# Designing a minibinder against a YbhB/YbcL family protein

The target is a YbhB/YbcL family Raf kinase inhibitor-like protein from Alphaproteobacteria.

Target sequence: MAFTLTSPAFQNGQPIPDRHARRRDNLSPFLEWSDPPPGTQSDVLVMEDTDAPSRASRHWVVYDIGGDRRHLAEGRSSKARTEDLPHGVNDFGNLHYDGPDQHPDGKPHTYRFRLAALGIANLPIGPEPDALVVWQAARENMLGEAELIGTYG

Starting minibinder sequence: MKREVELDLKILKANQSENYAVIRAIDLKTGQKYIISYNKKTKIVEGLLVIENGETREPEEEILEAVQKNDLLKLIEQ

Predicted structure:
């Protein structure tokens, strides 16, 4: 069985609904996953805009997601609901989800949701880490990775 | 004014772990389909989506209350 990441809100490769867009409702999408690698103790999620400059590309950074979880409910990473789910600082300077934007060039951007399954329960990192710190630590402990692609714009 | 809504939910499938479930269900009275995220430890529905024509939307407030009280959740806990 393959480690798989999906959303009921959009199919892989398809448009992300407006309610998840930063300048609309900015609701983090419902994410669901299955068949994590044996031994998974925690997960890390990073959402990135693959068409943006590297330091302006991360929209959502979550770590120490308990290894028994198989989902993040819609809006779980919106404001007021992040206290029991550690977030890294995204490229907007926030410790929450910031959704896709409409860009001035009128060209759709591709957003990549990456879920890393880790063999450790907690990342050995300090407070308020940025996405690079989180992902580098995740790579050092990764048992497997799942991916979901959406577009917006 | 509160409206009492009763749902006749049937589980279509569930993605479960020891403490969590993502339940796809259908209301047999209306044919309406739902995705229910449930925390089995706290016994709280963490989220609810309505599925219409292959798209998702937020449910009406009274539907969330009805799902939280639905006996379908007791089946998942067993």
């Amino acid at each position: 069985m393959a480690f798989t990441l999906t959303s009921p809100a959009f199919q892989n490769g398809q448009p992300i609904p407006d309610r998840h867009a930063r300048r609309r409702d900015n609701l983090s999408p419902f994410l669901e996953w299955s068949d994590p690698p044996p031994g998974t103790q925690s997960d890390v999620l990073v959402m990135e805009d693959t068409d943006a400059p590297s330091r302006a590309s991360r929209h959502w950074v979550v770590y120490d997601i308990g290894g028994d979880r198989r989902h993040l409910a819609e809006g779980r990473s919106s404001k007021a609901r992040t206290e029991d789910l550690p977030h890294g600082v995204n490229d907007f300077g926030n410790l929450h989800y910031d959704g896709p934007d409409q860009h001035p060039d009128g060209k759709p951007h591709t957003y990549r949701f990456r879920l890393a399954a880790l063999g450790i329960a907690n990342l050995p990192i300090g407070p308020e880490p940025d996405a690079l710190v989180v992902w580098q630590a995740a790579r050092e402990n990764m048992l497997g990775e799942a991916e979901l692609i959406g577009t917006y714009g | 004014m509160k409206r009492e809504v009763e749902l006749d939910l049937k589980i279509l499938k569930a993605n479960q772990s020891e403490n969590y479930a993502v339940i796809r269900a259908i209301d047999l009275k209306t044919g309406q389909k739902y995705i229910i995220s449930y925390n089995k430890k706290t016994k709280i529905v963490e989220g609810l989506l309505v599925i219409e024509n292959g798209e998702t939307r937020e449910p009406e407030e009274e539907i969330l209350e009805a799902v939280q009280k639905n006996d379908l959740l007791k089946l998942i806990e067993q």

Nothing here has been measured in an assay: the structures and all effects on binding are a model's predictions.

## Strand and loop positions facing the target's Arg19, Glu32 and Asp68

Is it correct to say that the Thr56Tyr variant outperforms the starting design? No, it is predicted to underperform. Thr56, on the binder's fifth strand, rests against the target's Pro8 and hydrogen-bonds to its Arg19 through backbone and side chain. Tyrosine trades these for packing against the target's Ala9, Arg19, His20 and Glu74, with hydrogen bonds to His20 and Glu74. Binder Glu46 also loses its bond to target His71. The new contacts apparently do not repay the losses, and the start remains the incumbent, the best design so far.

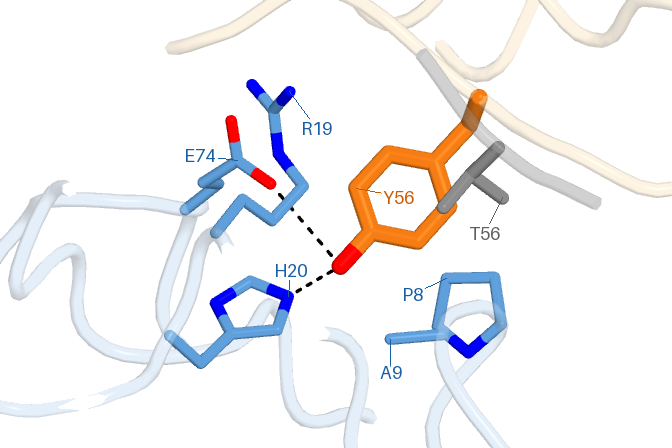
Thr56Tyr, with the old side chain in gray, the new one in orange, and target residues Pro8, Ala9, Arg19, His20 and Glu74 in blue. Here and below, any dashes link polar atoms that lie close in one sampled model; the discussion ignores those that don't recur across predictions.

After Glu18His + Gly47Ile, does the binder hold the target more or less avidly? Far less avidly, the prediction suggests. In the incumbent, loop residue Glu18 only grazes the target's Asp68, and Gly47 on the fourth strand just reaches the target's Ala73. The variant cannot be placed reliably on the target. Isoleucine may need room that glycine does not, but this step cannot separate the edits.

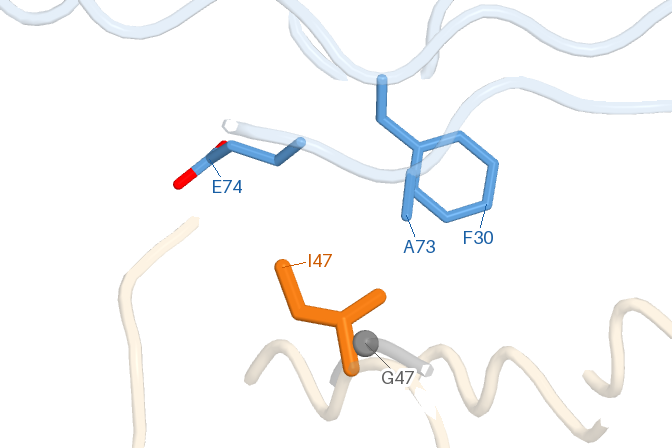
Gly47Ile, shown with the target's Phe30, Ala73 and Glu74.

Does Asn15His make this a better binder? No, predicted binding is about the same. Asn15, on the binder's first strand, hydrogen-bonds to the target's Glu32 and Trp33 backbone and leans on its Arg70. Histidine keeps no lasting contact, although binder Ser37 gains a hydrogen bond to target His71. Such shifts may offset the loss, and the incumbent stays.

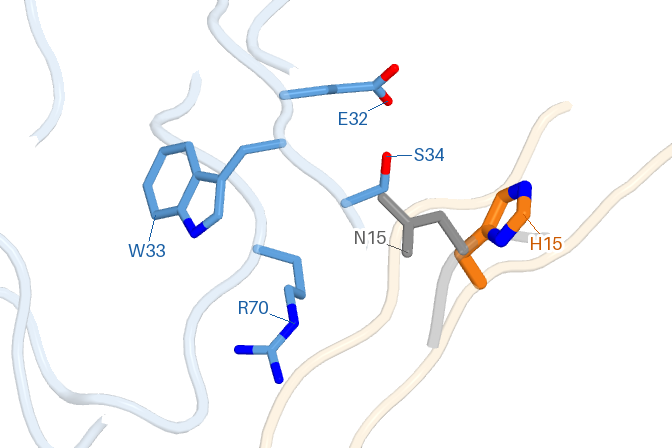
Asn15His, shown with the target's Glu32, Trp33, Ser34 and Arg70.

Is it fair to say that Glu18Asp beats the incumbent? No, its modelled performance is on par, so the edit is left behind. The binder's glutamate hardly reaches target Asp68, and the shorter aspartate, with the same charge, has no stable partner. There seems to be little here for shortening to disturb.

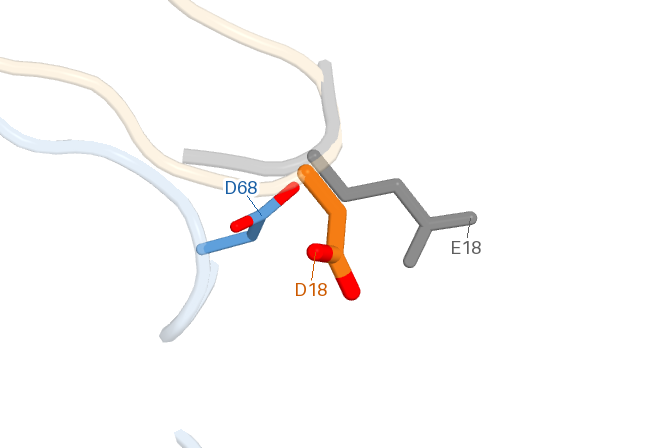
Glu18Asp, shown with the target's Asp68.

## The strands over the target's Phe30, Glu32 and His71

With Ile35Val, does binding become tighter or looser? Tighter, according to the prediction, and the variant becomes the incumbent. Ile35, on the binder's third strand, lies against the target's Pro8 and Phe30, whereas valine touches only Phe30. Valine keeps the branched, nonpolar shape that suits a strand while shedding a carbon. It may fit more comfortably, though the contacts alone do not explain the gain.

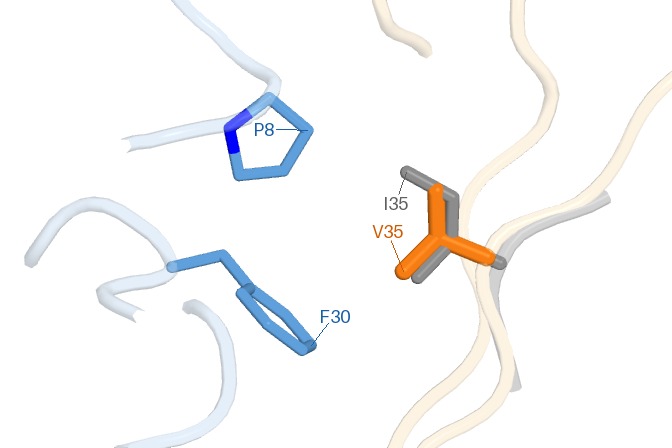
Ile35Val, shown with the target's Pro8 and Phe30.

Does Glu46Tyr improve the binder? No, it is predicted to make it far worse. Glu46, on the binder's fourth strand, forms a salt bridge with target Arg69 and a hydrogen bond with target His71. With tyrosine, no dependable arrangement of the complex emerges. A bulky, neutral ring cannot balance the arginine's positive charge, which probably contributes to the drop.

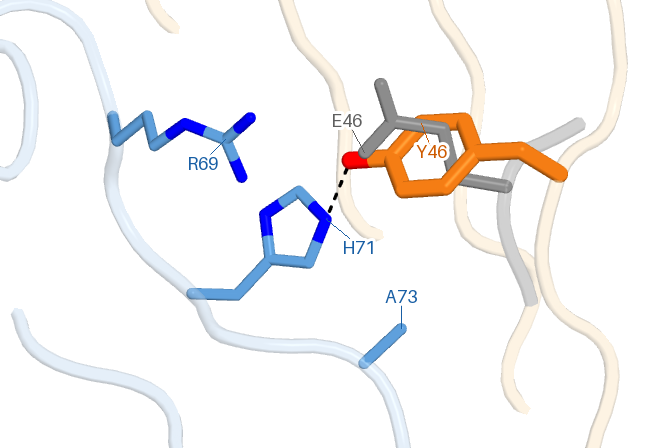
Glu46Tyr, shown with the target's Arg69, His71 and Ala73.

Is it true that the Asn15Phe variant outperforms the incumbent? No, its computed binding falls far short. Phenylalanine still lies against target Arg70, but cannot make asparagine's hydrogen bonds to the target's Glu32 and Trp33. Binder Glu46 also loses its bond to target His71. Since histidine gives up the same local bonds at no clear cost, the larger, nonpolar ring and its effects elsewhere are the likelier trouble.

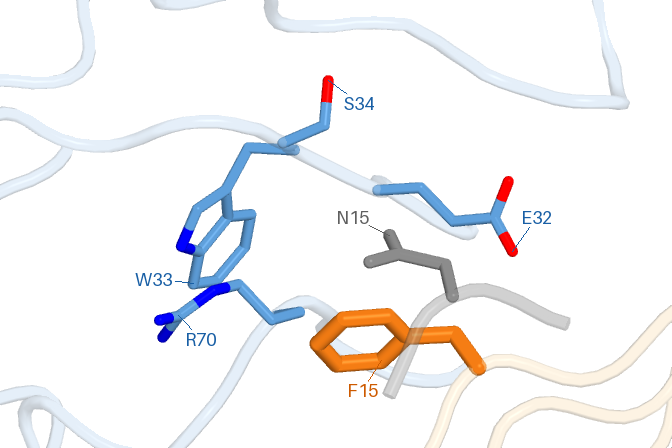
Asn15Phe, shown with the target's Glu32, Trp33, Ser34 and Arg70.

After Glu46Ile, is the target bound more or less avidly? Less avidly, the model suggests. Isoleucine rests against target His71, but the hydrogen bond to that residue and the salt bridge to target Arg69 are gone. An aromatic and an aliphatic replacement have now both lost ground, which suggests that this position depends on glutamate's charged, hydrogen-bonding tip.

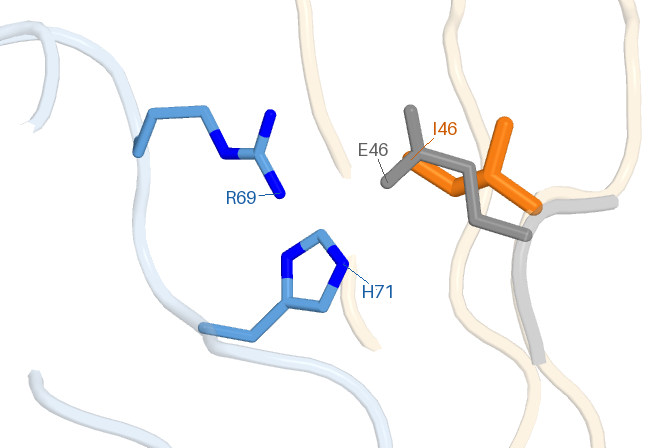
Glu46Ile, shown with the target's Arg69 and His71.

Does Asn15His + Thr56Val make a better binder? No, a far worse one by prediction. Binder His15 touches the target's Ser34 and Arg70 but lacks asparagine's hydrogen bonds. Binder Thr56, which in this incumbent simply rests on target Pro8, becomes a valine that also reaches target Ala9. Asn15His alone makes little difference in the starting design, so the cause could be Val56, the pairing, or the Val35 background. The contacts do not account for so large a loss.

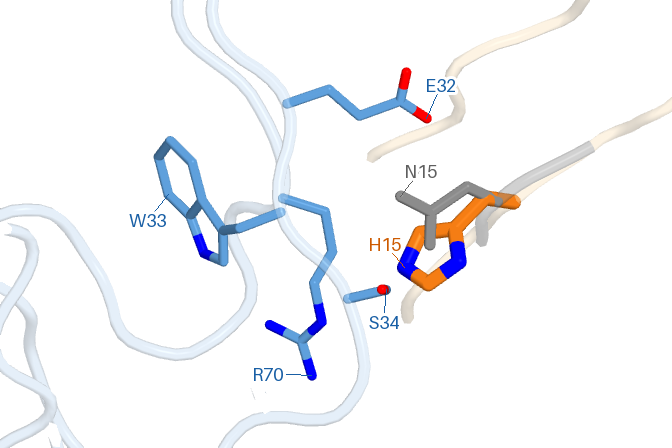
Asn15His, drawn with target residues Glu32, Trp33, Ser34 and Arg70.

## From the target's Arg19 across to its Glu32 and His71

Is it correct that Ile51Val + Glu58Pro outperforms the incumbent? Yes, it is predicted to, and both edits are carried forward. Binder Ile51, on the fourth strand, only brushes target Pro8, and valine makes no persistent contact. Binder Glu58 sits in a loop close to target Glu74, negative beside negative, while proline removes that pairing and settles against target Arg19. The binder's Val35 and Leu49 also gain contact with target Pro8, and its Thr56 bonds to that residue's backbone. Relief of repulsion is a plausible reason, but neither edit is tested alone.

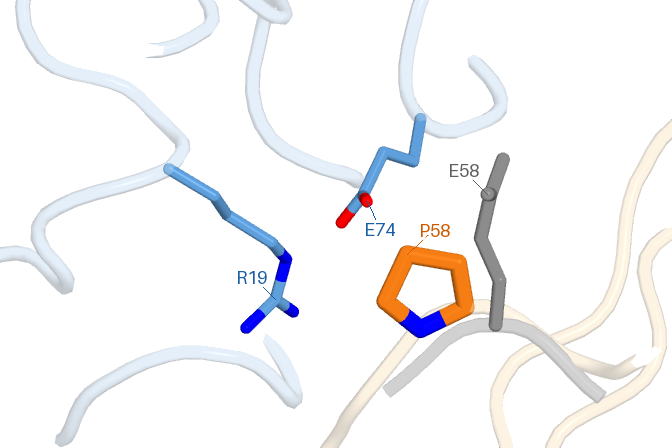
Glu58Pro, shown with the target's Arg19 and Glu74.

Does Asn15Glu strengthen or weaken binding? Apparently neither: predicted binding looks unchanged, and the binder keeps Asn15. Glutamate gives up the hydrogen bonds to the target's Glu32 and Trp33 and finds no regular partner. Its flexible side chain may avoid the like charge of target Glu32 by turning toward solvent. Again, asparagine's bonds look dispensable.

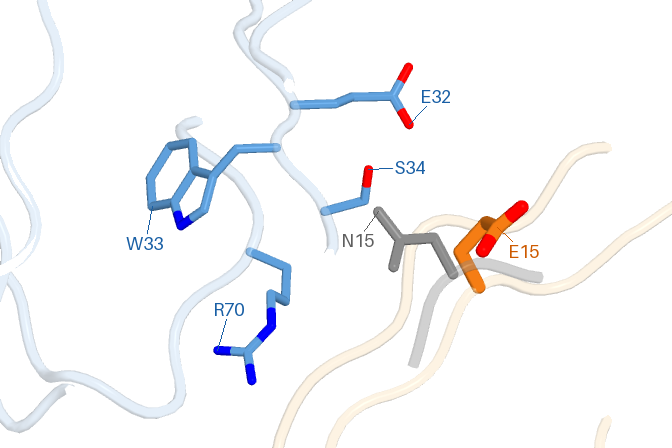
Asn15Glu, shown with the target's Glu32, Trp33, Ser34 and Arg70.

Is the binder better for Val22Ile? No, it is expected to bind worse. Val22, on the binder's second strand, nestles among the target's Phe30, Glu32 and His71. Isoleucine loses target Phe30 and picks up target Arg70, while binder Asn15 loses its hydrogen bonds and binder Thr56 its bond to target Pro8. A single added carbon seems enough to shift a snug fit.

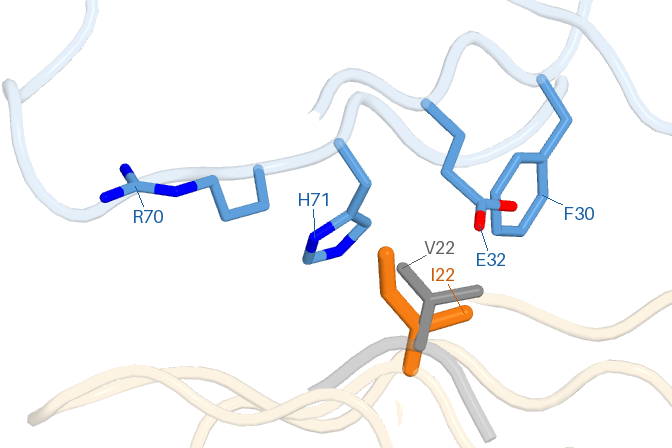
Val22Ile, shown with the target's Phe30, Glu32, Arg70 and His71.

Can the Ser37Gly variant be said to outperform the incumbent? Yes, it comes out ahead in the prediction and becomes the new incumbent. Ser37, on the binder's third strand, presses against the target's Phe30 and His71 and hydrogen-bonds to the histidine, whereas glycine only skims them. Lost contacts do not themselves explain a gain. Removing the side chain may give these rings room, or spare the cost of burying a hydroxyl group.

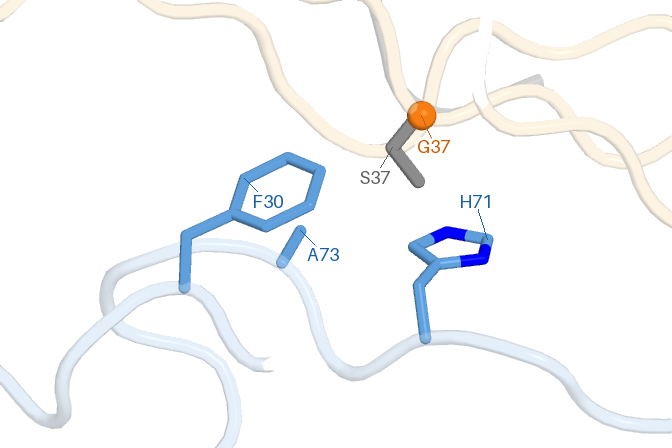
Ser37Gly, shown with the target's Phe30, His71 and Ala73.

## The target's loops at Pro8, Ala73 and Asp68

After Thr56Val, does the binder grip more or less avidly? Neither, it seems: computed binding is about level, and threonine stays. Valine has a similar shape but no hydroxyl, so the side-chain hydrogen bonds to the target's Pro8 and Arg19 disappear. It keeps the backbone bond to target Arg19 and lies against the target's Pro8 and Ala9, which may compensate. The earlier loss with Asn15His + Thr56Val therefore seems to depend on the combination or its background.

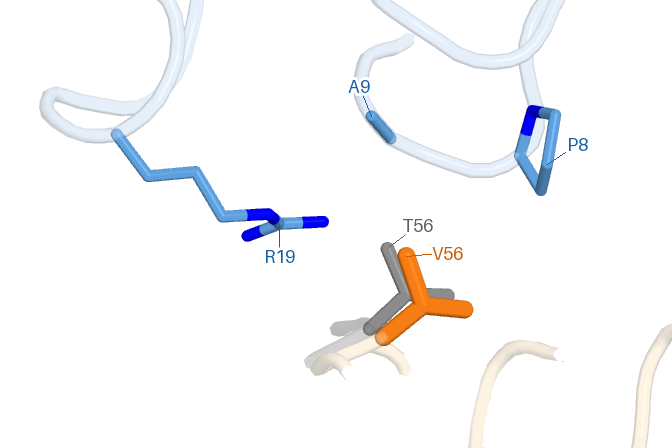
Thr56Val, shown with the target's Pro8, Ala9 and Arg19.

Does Gly47Met yield a better binder? No, the model predicts a much worse one. Glycine scarcely meets the target's Phe30 and Ala73, while methionine packs against both and against target Glu74. Meanwhile, the binder's Tyr20, Val22 and Leu49 lose contact with the target's His71, Phe30 and Glu74, respectively. The long side chain probably wedges the surfaces apart, a reading that also fits the step containing Gly47Ile.

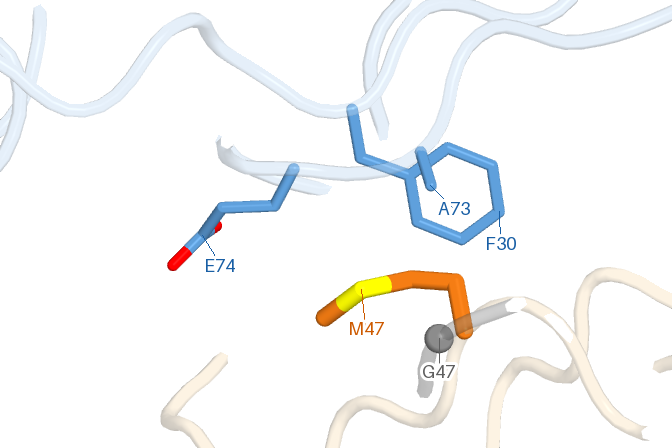
Gly47Met, shown with the target's Phe30, Ala73 and Glu74.

Is it accurate to say that Asn19Tyr surpasses the incumbent? No, the two are predicted to be on par, and the edit is not kept. Asn19, in a binder loop, hydrogen-bonds to target Asp68 through backbone and side chain. Tyrosine retains the backbone bond and replaces the other with packing, apparently an even exchange.

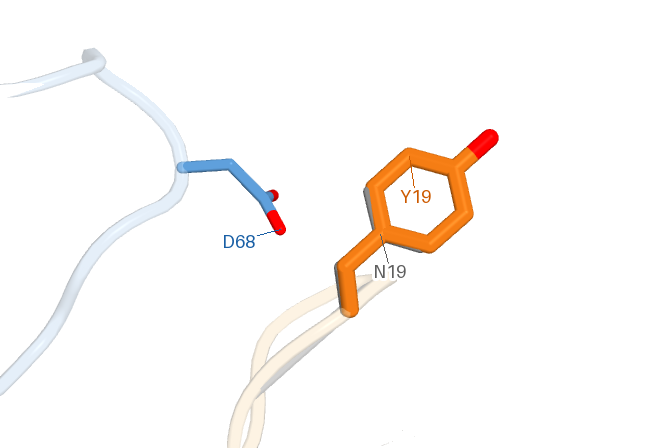
Asn19Tyr, shown with the target's Asp68.

With Asn39Asp + Thr56Val, does affinity rise or fall? Predicted affinity looks unchanged, so the incumbent stands. Position 39, on the binder's third strand, has no sustained target contact as either asparagine or aspartate, so the added charge probably matters little. Binder Val56 again exchanges threonine's side-chain bonds for contact with target Ala9, while still resting on target Pro8 and keeping its backbone bond to target Arg19.

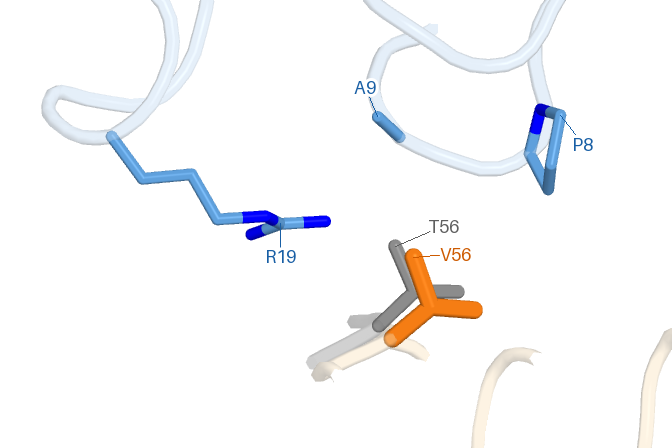
Thr56Val, drawn with target residues Pro8, Ala9 and Arg19.

Does Asn19His make the binder any better? No, it is modelled as about the same, and asparagine remains. Histidine preserves the backbone and side-chain hydrogen bonds to target Asp68 and adds some packing against it. Every residue tried here keeps the backbone bond, which may be why the choice of side chain matters so little.

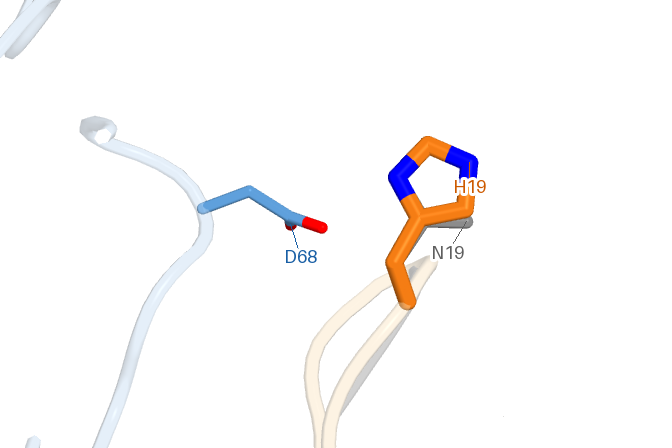
Asn19His, shown with the target's Asp68.

## The interface as a whole

The best design of the series carries Ile35Val + Ser37Gly + Ile51Val + Glu58Pro. It is predicted to bind far better than the start, and its interface is modelled with confidence.

Final sequence: MKREVELDLKILKANQSENYAVIRAIDLKTGQKYVIGYNKKTKIVEGLLVVENGETRPPEEEILEAVQKNDLLKLIEQ

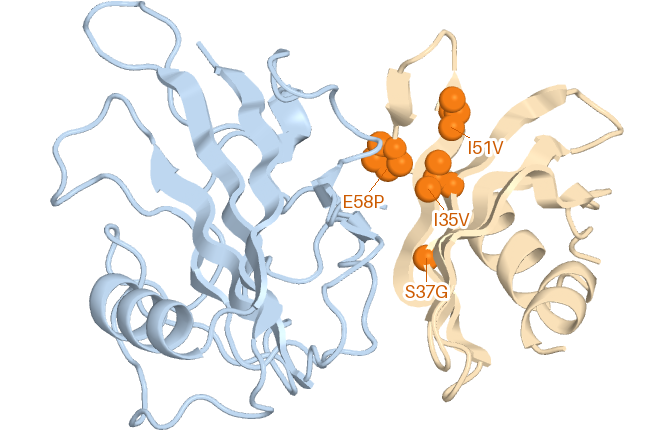
The whole final complex, with the target in pale blue, the binder in pale orange, and the side chains that differ from the start as orange spheres.

The predictions favor a binder that presents compact side chains to the target's Pro8, Phe30 and His71. On the binder, valine is preferred to isoleucine at positions 22 and 35, and glycine is the best residue tried at 37 and 47. Added bulk at these positions is best avoided, even when it makes new contacts.

Around that patch, the predictions favor complementary charge. Binder Glu46 should keep its pairing with the target's Arg69 and His71. Binder Pro58, tested only alongside Val51, avoids placing an acid next to target Glu74. The binder's Arg24 forms a salt bridge with target Glu32, its Ser17 and Tyr20 engage the target's Asp68 loop, and its Leu49 covers the target's Pro8 and Phe30, though no step tests these positions.

Binder positions 18, 19 and 39 tolerate some variation, without predicted gain. Position 15 accepts asparagine or, as single edits, histidine or glutamate, but not phenylalanine. Position 56 suits a small branched residue, threonine or valine, better than tyrosine. The predictions also caution against combining His15 with Val56, although each is tolerated alone in another background.